# A nanobody against acylphosphatase, one substitution at a time

Target acylphosphatase, from Methanolobus: MQDVNTNAEAHASATILVSGRVQGVYFRKFTVDNATELGLTGFAKNLPDGRVEVVAEGKRADIEKLLGLLGEGPSHAAVKDLDVNWSSYSGKFTDFRIHR

Starting nanobody (VHH): QVQLQESGGGLVQAGGSLRLSCAASGSVTSSDLMGWYRQAPGKQREFVAISLDTVANPAGSVKGRFTISRDNAKNTVYLQMNSLEPEDTAVYYCNVNVGEGRYWGQGTQVTVSA

Predicted complex (target, then binder):
């Protein structure tokens, strides 16, 4: 068994903190649309400090695709940082939505 | 432990090209997120590009001019920088996320003269 294949197929959780010009530019909608297309569950939430918190669960490989899309962001966003923390899959989410 | 070594920076005239390299050593695998960031004097560090095993996306501000690629056999990520502008002058940093840790290189200076 290969570690890469096992990791890619494993379900995981990631908490992603996105910094920059990322609020008020449809970043959460961009995130929800892409994450839903990828079959991920979780949420995107604006934080009081100006960051967007994204919690995404599903296959590791699909979370990695979402990370690539978050780095680009929607056209009016300017991403300054992506801080990614991996953790164990919880299975507590049933869809992907904007969290207030 | 993870160590990152950036190279390839230098002085170039506007319109020119540079290729940056970042070699990772230690417990880095092809599934670990590697990326490039940059910081101009007096400015906040900003995201430039990320590379995962199968995914590579540049930031919108450099889309079409910068290309990120990865050689998994060497645990090395590259940033090909074309059509350079004076505004691209910055220290460029390589970054990797391994498990729950973030590691940074020392940076490589890119200076673009008018």
């Amino acid at each position: 068994m290969q570690d890469v294949n096992t990791n890619a197929e494993a379900h995981a959780s990631a908490t992603i903190l996105v910094s920059g010009r990322v609020q008020g530019v449809y970043f959460r909608k961009f995130t929800v649309d892409n994450a839903t297309e990828l079959g991920l569950t979780g949420f995107a939430k604006n934080l009081p400090d100006g960051r967007v918190e994204v919690v995404a669960e599903g296959k590791r490989a699909d979370i990695e695709k979402l990370l690539g899309l978050l780095g680009e962001g929607p056209s009016h966003a300017a991403v300054k940082d992506l801080d990614v923390n991996w953790s164990s899959y919880s299975g507590k989410f049933t869809d992907f939505r904007i969290h207030r | 432990q993870v160590q990152l070594q950036e190279s390839g920076g230098g002085l170039v005239q506007a319109g020119g090209s540079l290729r940056l390299s970042c070699a990772a050593s230690g417990s880095v695998t092809s599934s670990d997120l590697m990326g490039w960031y940059r910081q101009a004097p007096g400015k906040q560090r900003e995201f430039v590009a990320i590379s995962l095993d199968t995914v590579a996306n540049p930031a919108g501000s450099v889309k079409g001019r910068f290309t990120i690629s990865r050689d998994n056999a060497k645990n090395t990520v590259y940033l090909q920088m074309n059509s350079l502008e004076p505004e691209d002058t910055a220290v460029y940093y390589c970054n990797v996320n391994v498990g729950e840790g973030r590691y940074w290189g020392q940076g490589t200076q890119v200076t673009v003269s008018a």

The site pairs a target helix, running from about Arg60 to Glu72, with a neighbouring strand from Val79 to Trp86. Charged side chains surround hydrophobic ones such as Leu67, Leu82 and Val84. In the starting design, the nanobody's CDR2 loop lies along the helix, while its framework residues Tyr37, Glu46 and Phe47 meet the strand, together with Arg102 of CDR3. CDR1 touches both elements.

Every structure and binding effect described here is predicted by computation rather than measured. Residues are numbered sequentially along each chain, not by an antibody scheme. Each round makes a substitution in the parent, the best nanobody so far, and is judged against it.

## 1. L33Y

L33Y ranks far worse than the parent. Leu33, in CDR1, makes a hydrophobic contact with target Val84, whereas the tyrosine variant cannot be placed reliably on the target. A long aromatic side chain with a polar tip may be too much for this space.

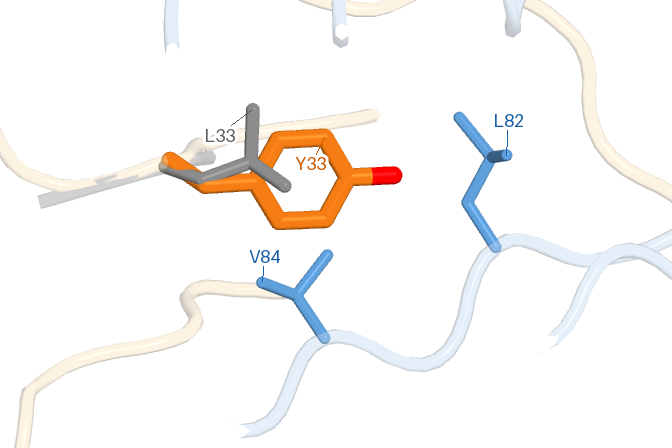
L33Y near target Leu82 and Val84, with the old side chain gray, the new one orange and target residues blue. Dashes in these pictures mark polar contacts in a single prediction; the text follows the consensus of the predictions, so the two can differ.

## 2. L52W

With L52W, the design ranks worse. Leu52 of CDR2 rests against Glu64 on the target helix. Tryptophan offers more surface, but no dependable binding geometry emerges, suggesting that its rigid rings are hard to fit against the helix.

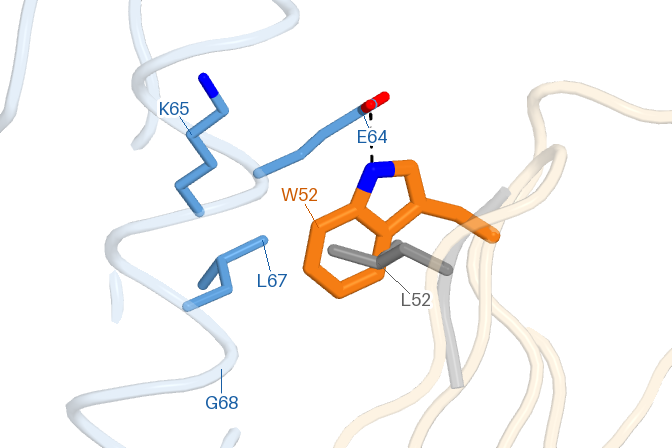
L52W beside target Glu64, Lys65, Leu67 and Gly68.

## 3. N97Y

The N97Y variant ranks worse. Asn97 of CDR3 only grazes target Val84, so a larger residue could in principle make fuller contact. Instead the docking becomes uncertain, perhaps because there is less room than that light touch implies.

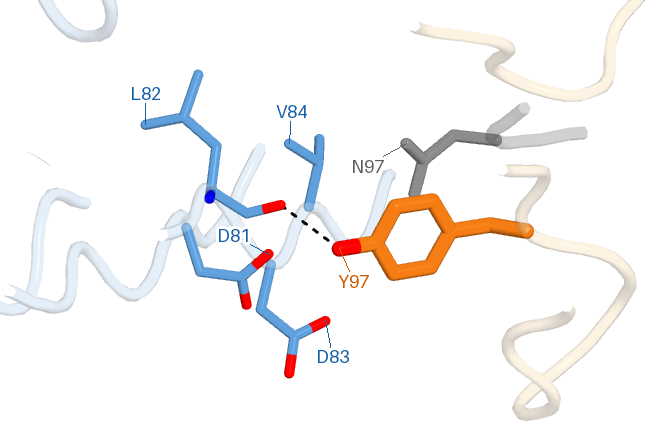
N97Y with target Asp81, Leu82, Asp83 and Val84.

## 4. R102G

R102G ranks far worse. In the parent, Arg102 forms a salt bridge with target Asp81, donates a hydrogen bond to the backbone of Leu82 and lies against Asp83. Glycine has no side chain to do any of this, and the variant finds no convincing placement. The arginine probably anchors CDR3 to this acidic stretch of strand.

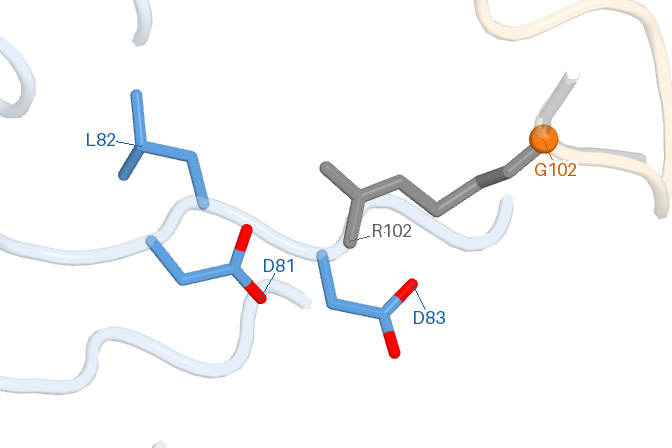
R102G laid onto the parent's pose, with target Asp81, Leu82 and Asp83.

## 5. L33F

L33F yields a design that ranks worse. The leucine's contact with target Val84 gives way to a poorly defined complex. Phenylalanine lacks tyrosine's hydroxyl and the setback is smaller, but both results point to an aromatic ring being a poor fit here.

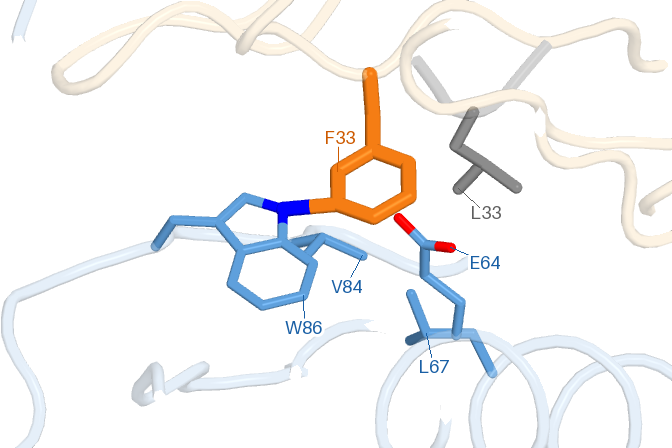
L33F among target Glu64, Leu67, Val84 and Trp86.

## 6. S31A

S31A leaves the ranking about the same. This CDR1 residue hydrogen-bonds to target Arg60 through its backbone, so alanine keeps the bond without the serine hydroxyl. Binder Val55 gains a contact with target Glu64, and binder Arg102 a salt bridge with target Asp83, to no clear benefit. The starting design remains the parent.

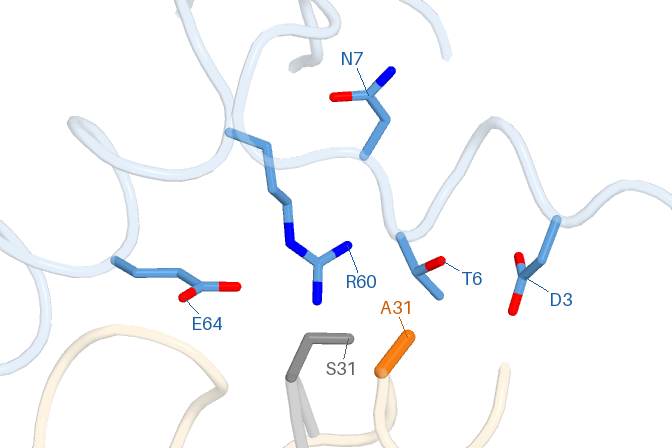
S31A with target Asp3, Thr6, Asn7, Arg60 and Glu64.

## 7. D53P

D53P ranks better and is carried forward. Asp53 of CDR2 has no consistent contact with the target, whereas proline sits against target Glu64. Its neighbours engage too: binder Leu52 reaches target Leu67, and binder Thr54 hydrogen-bonds to Glu64 through both backbone and side chain. Proline may hold the loop in a shape that suits the helix, and removing a negative charge near Glu64 may also help. This round does not separate the two effects.

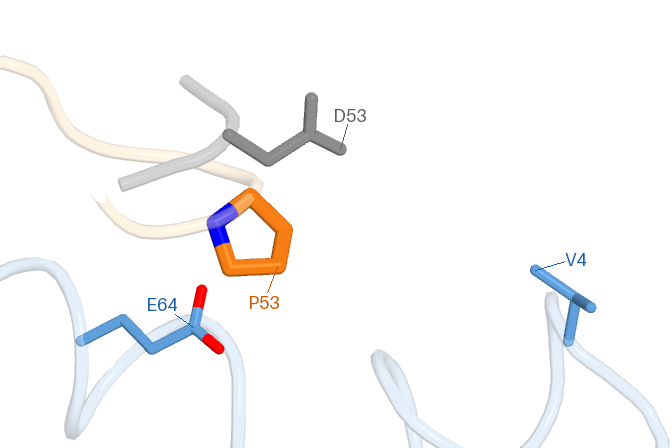
D53P with target Val4 and Glu64.

## 8. R102T

Against the new parent, R102T ranks far worse. Threonine can form hydrogen bonds, but it is neutral and probably too short to replace arginine along target Asp81, Leu82 and Asp83. The variant's position on the target is left unresolved.

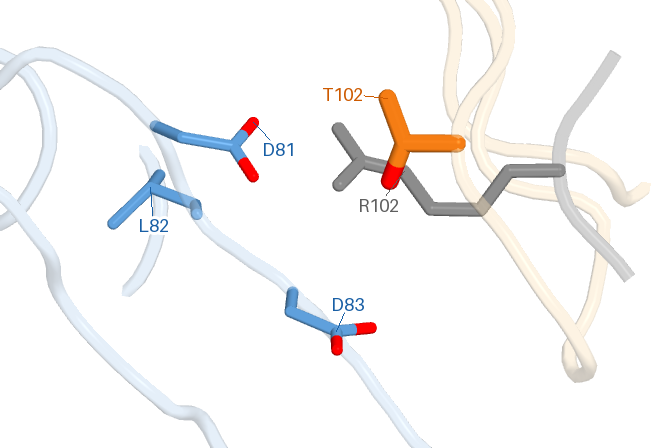
R102T opposite target Asp81, Leu82 and Asp83.

## 9. R102K

The R102K design ranks far worse. Lysine retains the positive charge that pairs with target Asp81, yet gives no trustworthy complex. Charge alone therefore seems insufficient. Arginine's flat guanidinium group can donate hydrogen bonds in several directions, which may let it hold Asp81 and the target's Leu82 backbone at once.

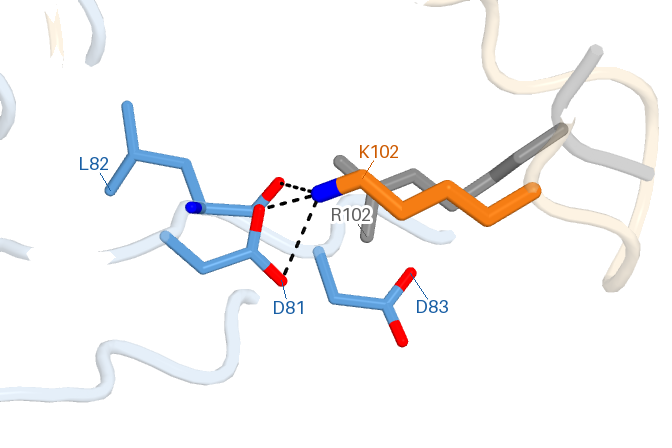
R102K alongside target Asp81, Leu82 and Asp83.

## 10. L52H

L52H makes the design rank far worse. In this parent, Leu52 touches both Glu64 and Leu67 of the target helix, but with histidine the binding mode is unclear. A polar ring is probably a poor partner for Leu67 and the aliphatic stem of Glu64. Like tryptophan, it also lacks leucine's branched shape.

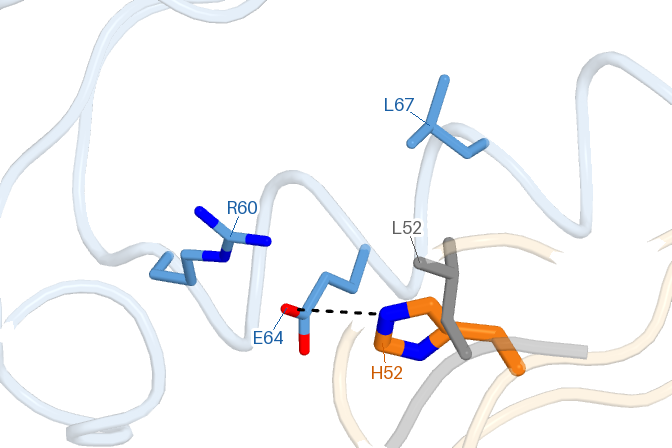
L52H near target Arg60, Glu64 and Leu67.

## 11. L33I

L33I ranks better and joins D53P in the parent. Where leucine touches target Val84, isoleucine meets target Trp86. Elsewhere, binder Phe47 gains a backbone-to-backbone hydrogen bond with target Val79, and binder Thr54 settles against target Ala61 and Glu64. Binder Ile50, Leu52 and Val55 lose contacts with target Leu82, Leu67 and Glu64, respectively.

Isoleucine keeps leucine's size and hydrophobicity but branches closer to the backbone. It may adjust the fit without the bulk of an aromatic ring, although no single contact explains the gain.

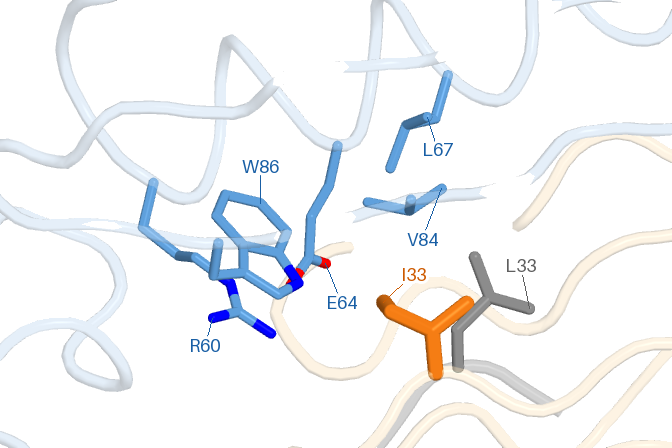
L33I with target Arg60, Glu64, Leu67, Val84 and Trp86.

## 12. R102Y

With R102Y, the nanobody ranks far worse. It also docks differently. In place of arginine's contacts along the strand, tyrosine lies against target Ala8, Arg60, Ala61 and Glu64, and hydrogen-bonds to Glu64. These contacts belong to another arrangement of the complex and apparently do not make up for the lost anchor.

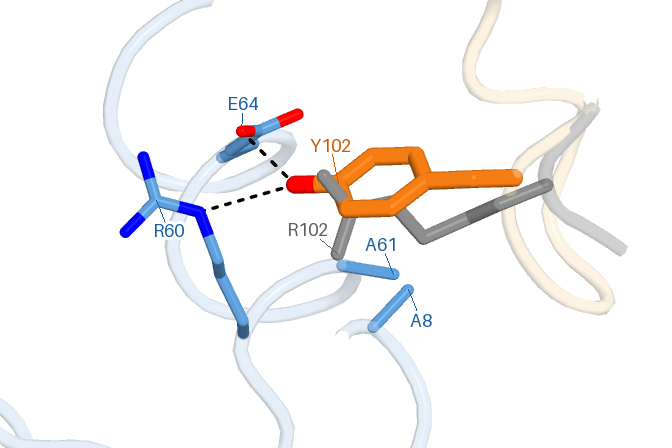
R102Y with the parent laid onto the new pose, near target Ala8, Arg60, Ala61 and Glu64.

## 13. R102W

R102W ranks far worse than the parent. Tryptophan shares arginine's flat end and can donate a hydrogen bond, but has no charge to offer target Asp81. No reliable complex is predicted, so size and planarity do not appear sufficient either.

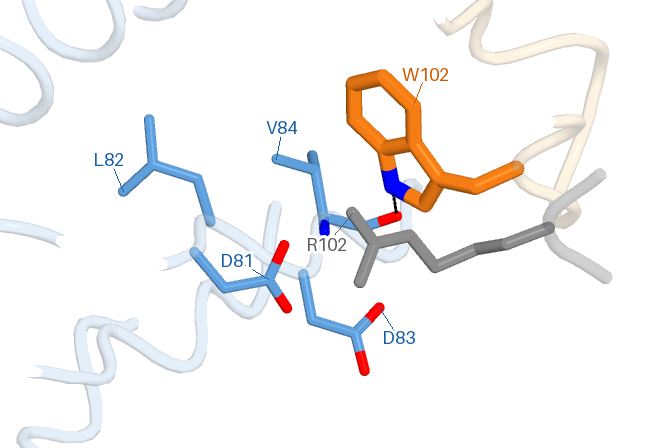
R102W beside target Asp81, Leu82, Asp83 and Val84.

## 14. I50P

The I50P variant ranks far worse. Ile50, at the start of CDR2, makes a hydrophobic contact with target Leu67, while proline merely brushes target Gly68. Besides giving up that contact, proline removes a backbone hydrogen-bond donor and may distort the entry to the loop.

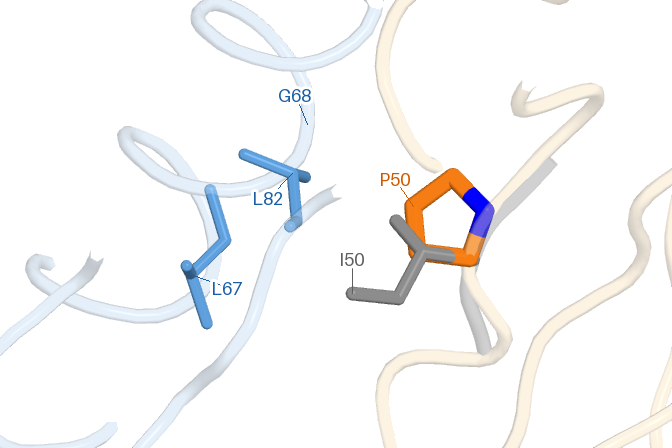
I50P with target Leu67, Gly68 and Leu82.

## 15. S31T

S31T ranks about level with the parent and is not kept. Threonine preserves the backbone hydrogen bond to target Arg60 and adds a contact with target Thr6, while binder Val55 replaces Thr54 against target Ala61. As with alanine, the backbone seems to matter more here than which small side chain it carries.

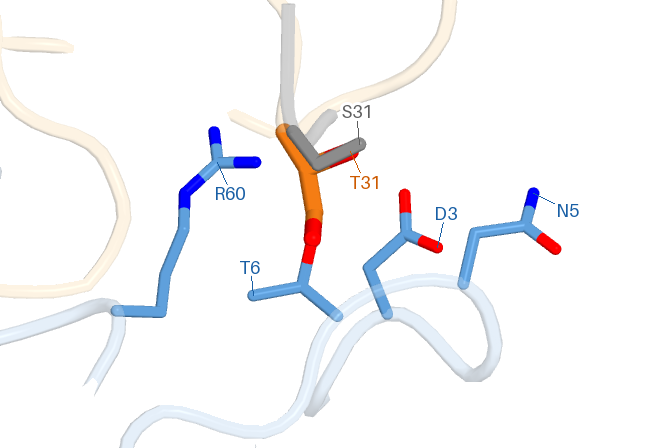
S31T near target Asp3, Asn5, Thr6 and Arg60.

## 16. I50T

I50T produces a design that ranks far worse. Threonine branches as isoleucine does but is shorter and polar, and the complex becomes ill defined. Taken with the proline result, this suggests that the position needs enough hydrophobic reach to meet target Leu67.

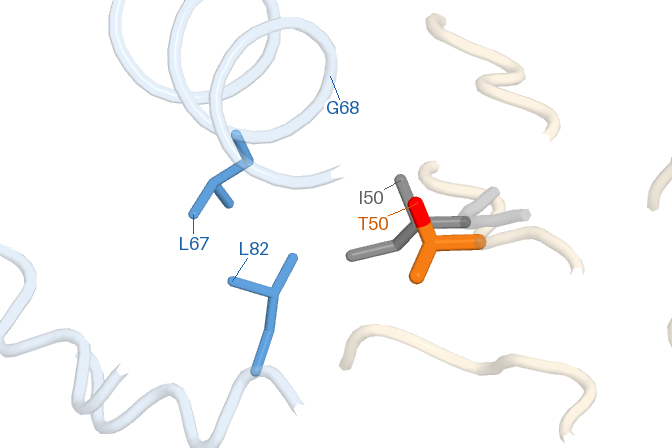
I50T opposite target Leu67, Gly68 and Leu82.

## 17. P58A

P58A ranks far better and is adopted. Pro58 of CDR2 makes no sustained target contact, and alanine only skims target Gly71 and Glu72, too little to explain the gain directly. Elsewhere, binder Ile33 meets target Val84, and binder Leu52 and Val55 regain target Leu67 and Glu64, respectively. Binder Thr54 loses its packing against target Ala8 and Glu64, though it still hydrogen-bonds to the latter. Releasing proline's backbone constraint may let CDR2 sit better along the helix.

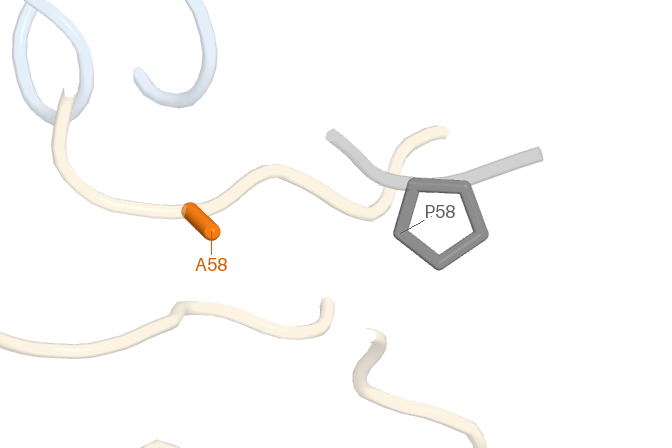
P58A with the parent laid onto the new pose and no target residue close enough to be drawn.

## The resulting design

The best design carries D53P+L33I+P58A. It ranks far better than the starting nanobody, and its interface is predicted with confidence.

Final sequence: QVQLQESGGGLVQAGGSLRLSCAASGSVTSSDIMGWYRQAPGKQREFVAISLPTVANAAGSVKGRFTISRDNAKNTVYLQMNSLEPEDTAVYYCNVNVGEGRYWGQGTQVTVSA

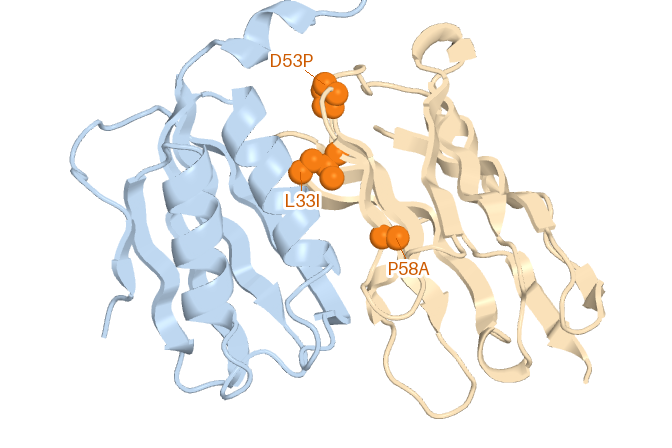
The whole final complex, with the target pale blue, the binder pale orange and the side chains of D53P+L33I+P58A as orange spheres.

## What this target wants from a binder

Along the target strand, the predictions favor arginine at binder position 102, where it combines a salt bridge to Asp81 with a hydrogen bond to the Leu82 backbone. Glycine, threonine, tyrosine, tryptophan and even lysine all rank far worse. Binder Tyr37 also hydrogen-bonds to these target residues, and binder Phe47 covers target Gly71, Val79, Lys80 and Leu82, although neither framework position is tested. Binder Asn97, which ends up hydrogen-bonded to the target's Val84 backbone, is preferred to tyrosine.

Around target Leu67 and Val84, the predictions favor branched aliphatic side chains: Ile33, Ile50 and Leu52 on the binder. The substitutions to avoid are aromatic rings at 33 and 52, and threonine or proline at 50. Position 31 bonds through its backbone and accepts serine, alanine or threonine about equally.

Along the target helix, binder Thr54, Asn57 and Lys63 supply polar contacts from Ala61 to Glu72, and the shape of CDR2 appears to matter greatly. The predictions favor proline over aspartate at binder position 53, but alanine over proline at 58 and isoleucine over proline at 50, so a backbone constraint seems to pay only where it matches the shape the loop must take on the target.